Replacements in a nanobody directed at a CHAP domain-containing protein

The target was a CHAP domain-containing protein from Clostridium botulinum.

Target sequence: MNKRRGLIQYRNGENEKPKVDDLLVFTDTEFGHVVIVTEVGDDYIEVIQQNMGSSSRDKFTLKYKNKKYFIGGKRSPAGWLRKANYN

Starting nanobody, numbered sequentially along the chain: QVQLQESGGGLVQAGGSLRLSCTASGRTFSILSMGWFRQAPGKEREFVATVIWNFGNTDYADSVKGRFTISRDNAKNTVYLQMNSLKPEDTAVYYCAAKDVYDYSGNREEFYWGQGTQVTVSS

Predicted structure:
Amino acid sequence: MNKRRGLIQYRNGENEKPKVDDLLVFTDTEFGHVVIVTEVGDDYIEVIQQNMGSSSRDKFTLKYKNKKYFIGGKRSPAGWLRKANYN
Amino acid sequence: QVQLQESGGGLVQAGGSLRLSCTASGRTFSILSMGWFRQAPGKEREFVATVIWNFGNTDYADSVKGRFTISRDNAKNTVYLQMNSLKPEDTAVYYCAAKDVYDYSGNREEFYWGQGTQVTVSS
Repeated sequence: MNKRRGLIQYRNGENEKPKVDDLLVFTDTEFGHVVIVTEVGDDYIEVIQQNMGSSSRDKFTLKYKNKKYFIGGKRSPAGWLRKANYN
Repeated sequence: QVQLQESGGGLVQAGGSLRLSCTASGRTFSILSMGWFRQAPGKEREFVATVIWNFGNTDYADSVKGRFTISRDNAKNTVYLQMNSLKPEDTAVYYCAAKDVYDYSGNREEFYWGQGTQVTVSS
């Protein structure tokens, strides 16, 4: 659990459901790529990403199986990051 | 704001080894990834190695695979580049770079950059 950095890490395929404002992390680029979750539906996730000064929306699948959540579709993120609560 | 401080450069004979270090300070909680670029005189800055901090994924330029190893020390906010089997072609200024998790661009100008450390490999 990576609480010391102010962001909590959740891996794709684990038991924590993604939430609005989570940052999906894709590790298929050299330094990584991040998009922001804007909507969580029953079987989908919508995100917004900024690319060279413009914004675009994208949509991923969300599956729940064996008490685990999987984001997939065209690409699968490695996981997501969430701002830690102030306690 | 994040500041990056490199160390460990120097002069080494071909076949030798060096270990570079890069320590991040400031608002380090939002660093997504850290890594290294290098620039030889008259050439563009080129990618060398990276580690994606929270997930541990690493990547390397083809020219250094099997010879260089990137690693990290989370407690010290430090990344290391172990450079083995050095060749004269590895001579360059090596720059530490860090990408912020809130940097949504694909633009390297948005990275945090160190000042660079010279590595010189003599034949």

All structures and binding effects described here were predicted by computation, and none was measured.

1. The L32F/S105G mutant was set against the starting design, and its predicted binding was inferior. Binder F32, in CDR1, kept the leucine's contacts with target V25, G32 and V34 and added H33, while CDR3 position 105 still only grazed target Q50. Binder V101 and Y102 ceded target L23 to binder Y104, suggesting that the larger ring or the flexible glycine had disturbed CDR3.

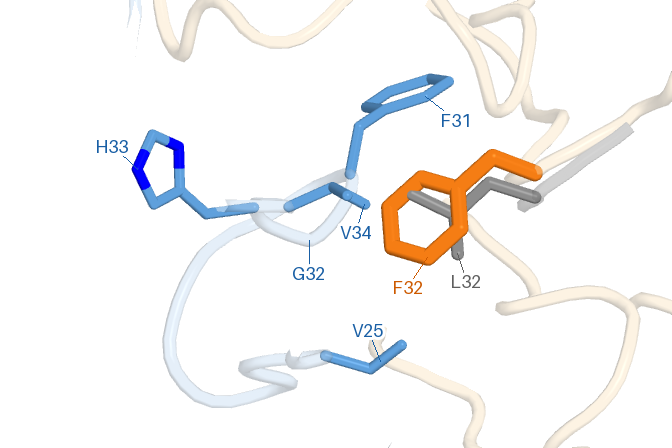
L32F near target V25, F31, G32, H33 and V34, with the old side chain gray, the new one orange and target residues blue. Each close-up shows one of several predicted models, with close polar atoms joined by dashes; a bond that most other predictions lack is treated as absent in the text.

2. For L32P with A97K, the prediction was far worse binding. Binder L32 had rested on target V25, G32 and V34, and CDR3 residue A97 on target F31. The mutant could not be placed reliably, perhaps because proline distorted CDR1 or lysine crowded a charge against the target's aromatic ring.

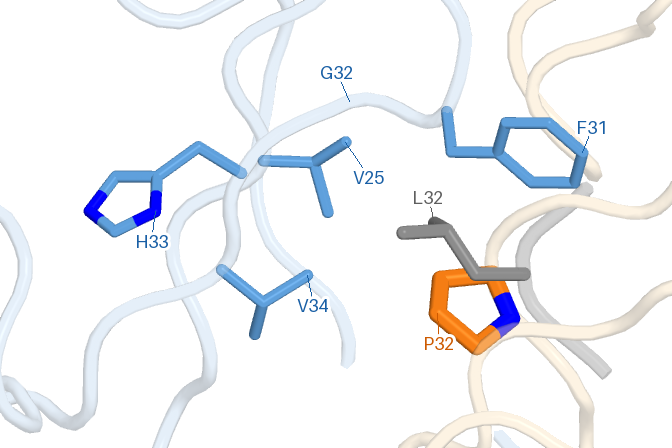
L32P near target V25, F31, G32, H33 and V34.

3. With F55I, A97M, K99S and R108D, modelled engagement faded sharply. In CDR2, F55 had covered target Q9, V25, A78, G79 and L81. In CDR3, A97 and K99 had flanked target F31, K99 had hydrogen-bonded to the target G32 backbone, and R108 had skimmed target E30. No dependable complex emerged, so the cost of removing the ring or the bond could only be inferred.

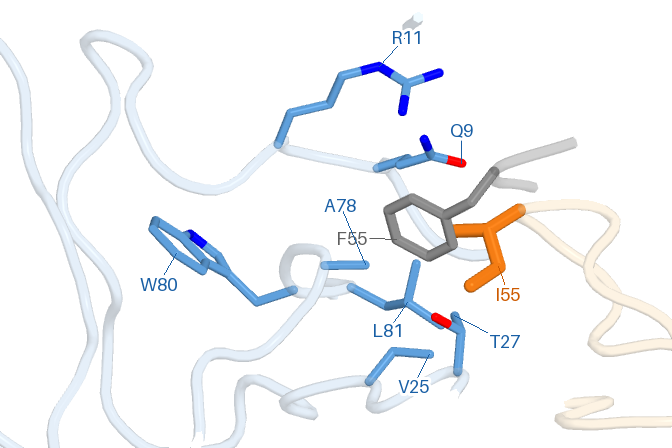
F55I near target Q9, V25, T27, A78 and L81.

4. When S33N and Y102F were tried, binding dropped steeply in the model. Binder S33 had touched target F31 and hydrogen-bonded to its backbone, while binder Y102 lay on target L23. The new arrangement was uncertain, but asparagine may have been too large for the serine's place in CDR1.

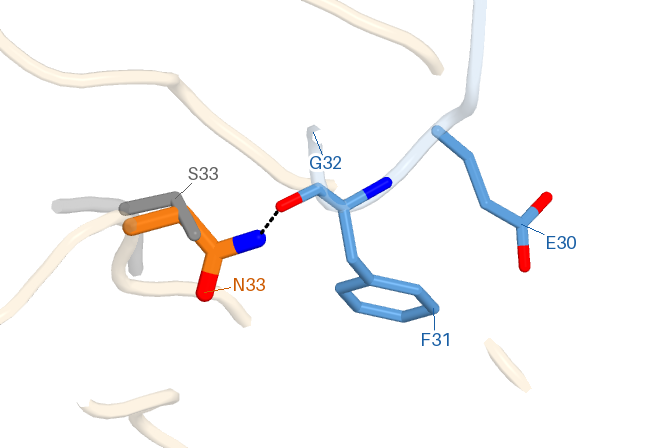
S33N near target E30, F31 and G32.

5. Predicted binding after F29M, L32P, I52N and N54R was much weaker. Besides altering two CDR1 contact residues, the mutant replaced CDR2's I52, which had met target T27 and F31, and N54, which had met target Q9 and L81. No trustworthy pose was obtained, although proline in the loop and added polarity beside nonpolar surfaces were plausible liabilities.

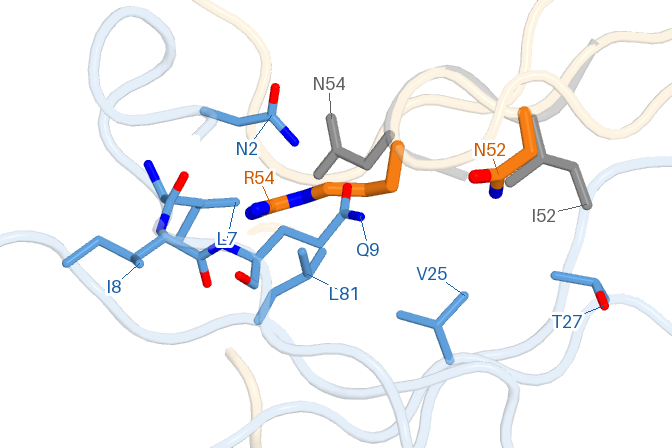
I52N and N54R, laid onto the earlier design's pose, near target L7, Q9, V25, T27 and L81.

6. Compared with the running best, still the starting design, the D59H/V101L mutant showed superior predicted binding. Binder D59, in CDR2, had held a negative charge near target E30. Histidine removed that likely repulsion, hydrogen-bonded to the backbone of target T27 and T29, and lay along D28, T29 and E30. Binder L101 kept target L23 and exchanged L7 for L81, while binder L32 lost target V25. The histidine seemed the likelier contributor, though it was not tested alone. Both replacements were carried forward.

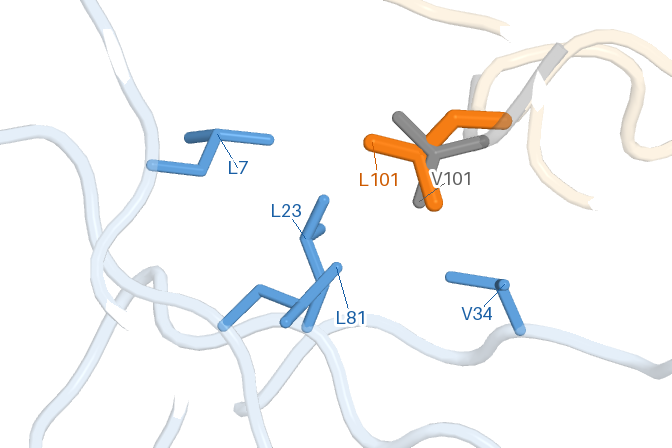
V101L near target L7, L23, V34 and L81.

7. For F29E with A98L, the computed verdict was better binding. Binder position 29 went from brushing target R4 to brushing L7, and binder position 98 had no stable target contact before or after. Binder N54 lost its backbone hydrogen bond to target Q9, and binder Y104 left target V34. The contacts did not explain the gain. This mutant became the running best.

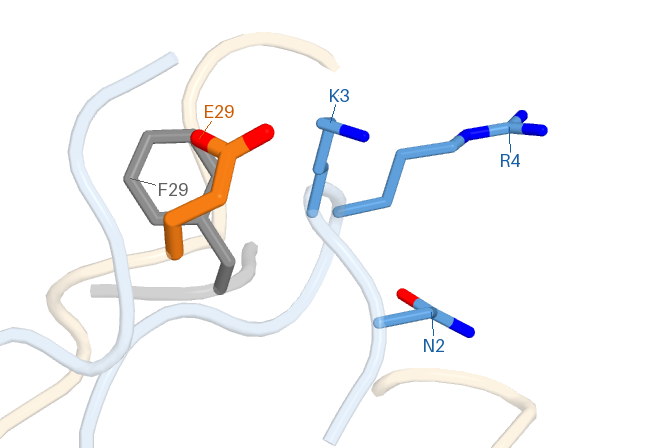
F29E near target N2, K3 and R4.

8. The L101Q/Y104N mutant's engagement was predicted to fade. Binder L101 had nestled against target L23, V34 and L81, which glutamine scarcely reached. Binder N104 stayed on target Q50 and added a hydrogen bond to its backbone, apparently too little to offset the lost hydrophobic contact.

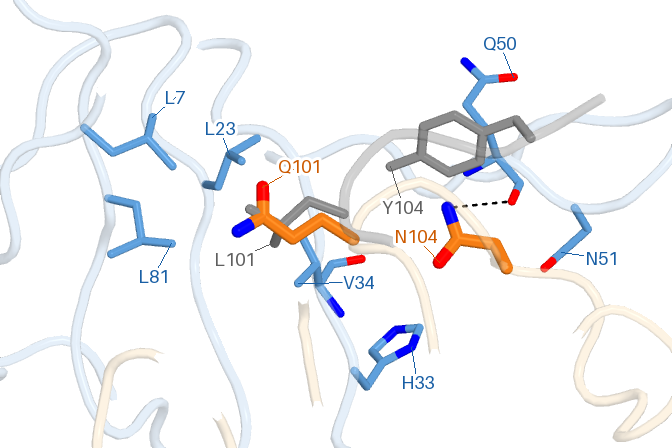
L101Q and Y104N near target L7, L23, V34, Q50 and L81.

9. Y102W and F111V were tried in CDR3, and modelled binding dropped. Tryptophan kept target L23 and also reached L7. Valine still met target F31, but the binder's framework residue F47 no longer did, suggesting a looser enclosure around that ring.

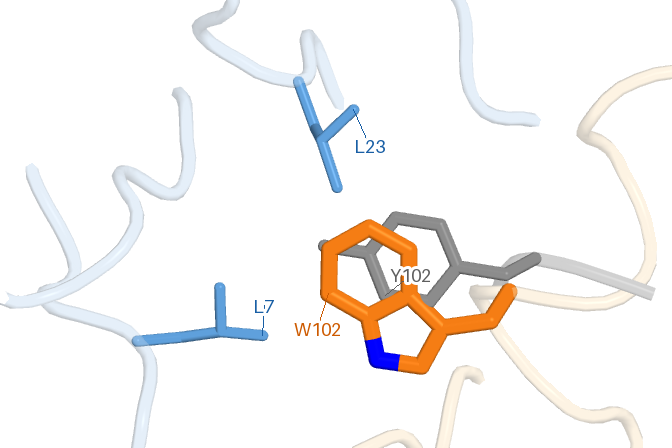
Y102W near target L7 and L23.

10. Expected binding after E29K, L32E, L101R and F111L was weaker. Binder K29 brought a like charge near target R5, and binder R101 kept target L23 and V34 but lost L81. Binder E32 moved from target G32 to H33 and V34, hydrogen-bonding to the H33 backbone, while binder L111 remained on target F31. Poorly placed charges may have outweighed the new bond.

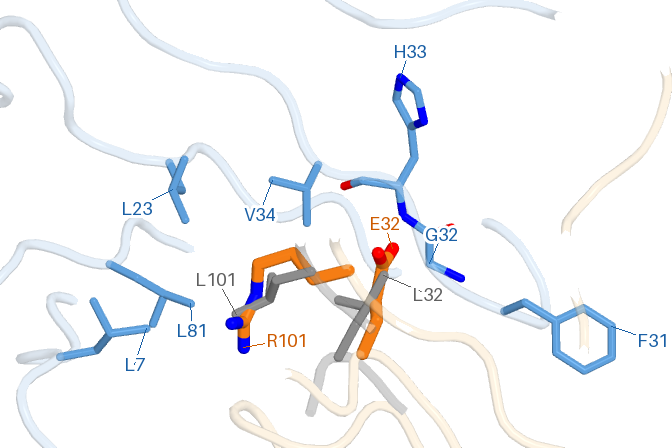
L32E and L101R near target L23, G32, H33, V34 and L81.

11. Set against the running best, the F55I/N57S/K99L/Y104S mutant had far inferior predicted binding. It removed the binder's broadly contacting F55 ring, the Y104 ring beside target Q50, and the side chains of binder N57 and K99, hydrogen-bond partners of target T27 and G32, respectively. Its placement was too uncertain to show which loss mattered most.

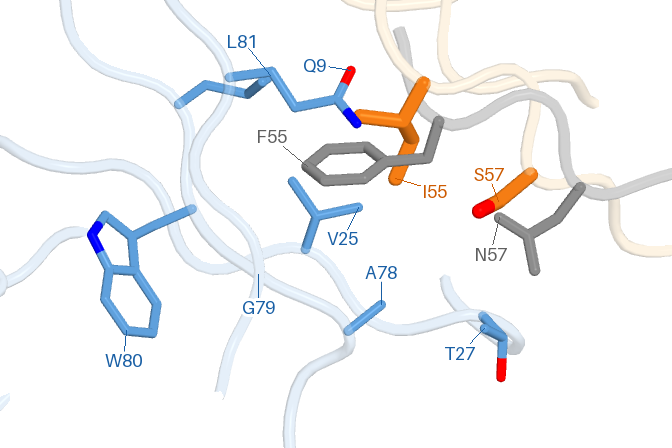
F55I and N57S near target Q9, V25, T27, A78, G79 and L81.

12. For L32A with I52V, the model's verdict was far worse binding. Alanine lost the leucine's contact with target G32, and valine kept target T27 but no longer reached F31. Binder F55 also left target T27, although binder N54 regained its bond to target Q9. The shorter side chains probably left gaps around the target loop.

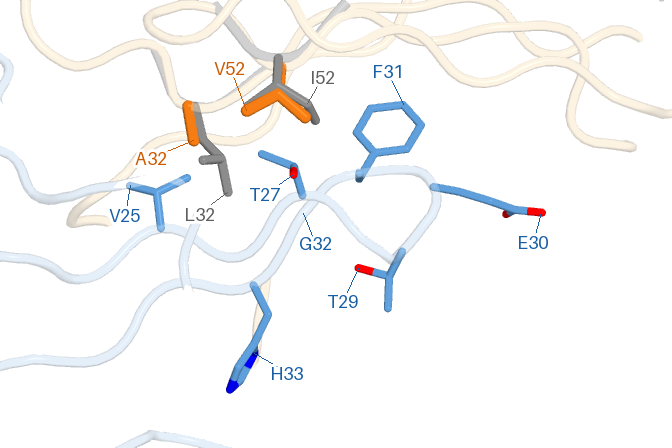
I52V and L32A near target V25, T27, F31 and G32.

13. With L32D, H59R, L101I and F111R, predicted engagement fell markedly. Binder R59 lacked the histidine's bonds to the target T27 and T29 backbone, and binder D32 made only glancing contacts. Binder I101 and R111 kept their predecessors' partners, though R111 set a charge against target F31. That ring lost binder I52, and target T27 lost its contact with binder F55 and its bond to N57. Gains, including a salt bridge from binder R108 to target E30, apparently did not compensate.

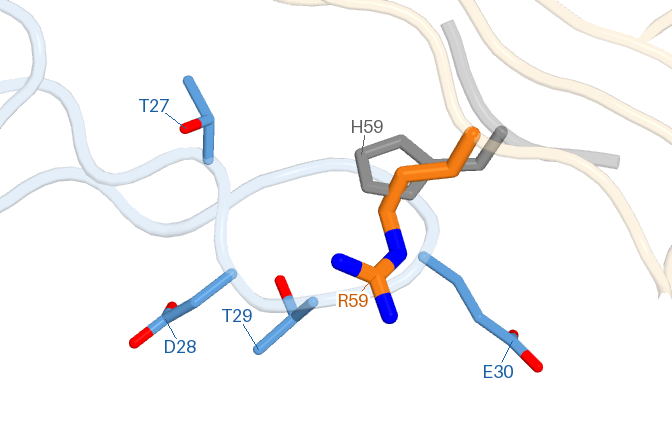
H59R near target T27, D28, T29 and E30.

14. When N54L, N57H, L101V and Y104F were tried, binding rose in the model. Binder L54 moved from target L81 to Q9, restoring the backbone hydrogen bond, and binder H57 preserved the bond to target T27. Binder V101 returned to target L7 and L23, while binder F104 left target Q50 for V34 and I36, a nonpolar surface plausibly suited to a ring without a hydroxyl. Binder R108 also formed a salt bridge with target E30. All four replacements were carried forward, their separate contributions unresolved.

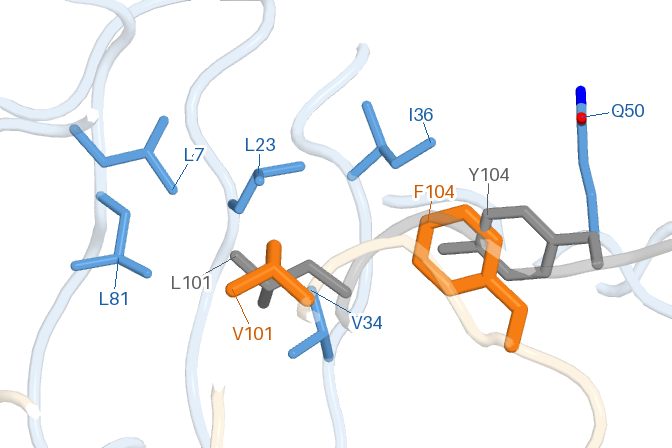
L101V and Y104F near target L7, L23, V34, I36, Q50 and L81.

15. Computed binding after S30P, G35V, F55S and V101A was much weaker. Binder P30 and V35 pressed more closely on target L7 and F31, respectively, but binder S55 and A101 retained only faint contacts. The pose shifted: binder L54 lost its bond to target Q9 and slid onto surface vacated by F55, while binder S33 and T50 stopped packing against target F31. Loss of the aromatic anchor was a plausible cause.

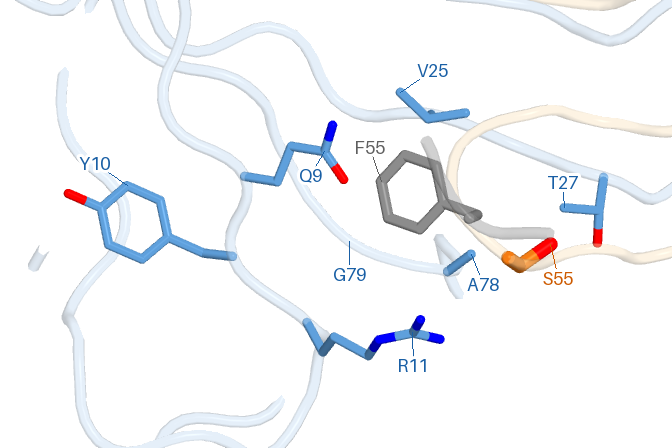
F55S near target Q9, R11, V25, T27, A78 and G79.

16. The T50V/K99W mutant was compared with the running best, and its predicted binding was inferior. Both positions still touched target F31, but their hydrogen bonds to the backbone of target E30 and G32 disappeared, consistent with removal of the threonine hydroxyl and lysine amine. Binder L54 also lost its bond to target Q9, and binder F55 withdrew from target Q9 and V25.

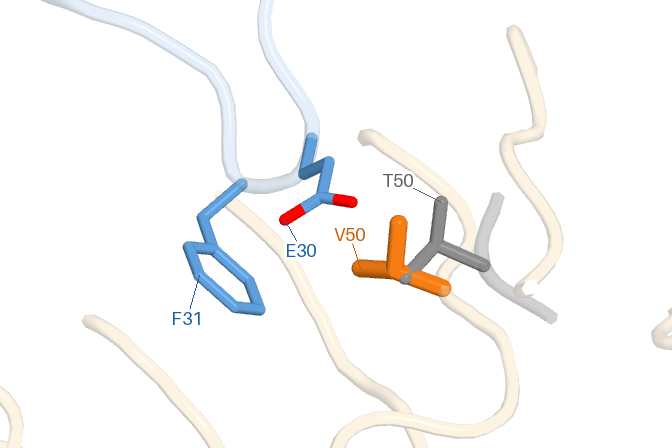
T50V near target E30 and F31.

The best design overall was mutant 14, which differed from the start by F29E, N54L, N57H, D59H, A98L and Y104F, position 101 having returned to valine. Its predicted binding was far better than that of the starting design, and its interface was modelled with moderate confidence.

Final sequence: QVQLQESGGGLVQAGGSLRLSCTASGRTESILSMGWFRQAPGKEREFVATVIWLFGHTHYADSVKGRFTISRDNAKNTVYLQMNSLKPEDTAVYYCALKDVYDFSGNREEFYWGQGTQVTVSS

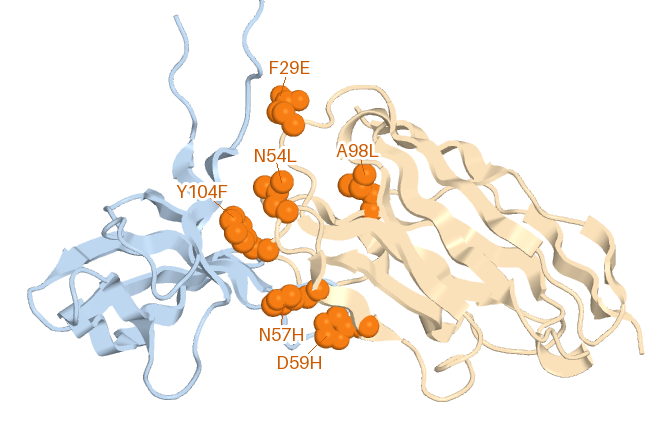
The whole final complex, with the target pale blue, the binder pale orange and side chains that differ from the start as orange spheres.

The predictions favored a binder that enclosed target F31 with S33, F37, F47, T50, I52, A97, K99 and F111, and hydrogen-bonded to the backbone of that target loop through S33, T50, H59 and K99. Near target E30, they favored histidine over aspartate or arginine at binder position 59, with binder R108 supplying a countercharge. On the neighboring target strands, they favored nonpolar binder side chains: phenylalanine at 55 and 104, leucine at 32, and valine or leucine at 101. Because every mutant combined replacements, these preferences remained inferences. The changes to avoid, on this evidence, were shrinking binder I52, F55 or F111, replacing L32, putting a polar or charged residue at 101, crowding position 97, and removing the groups that bonded to the target loop's backbone.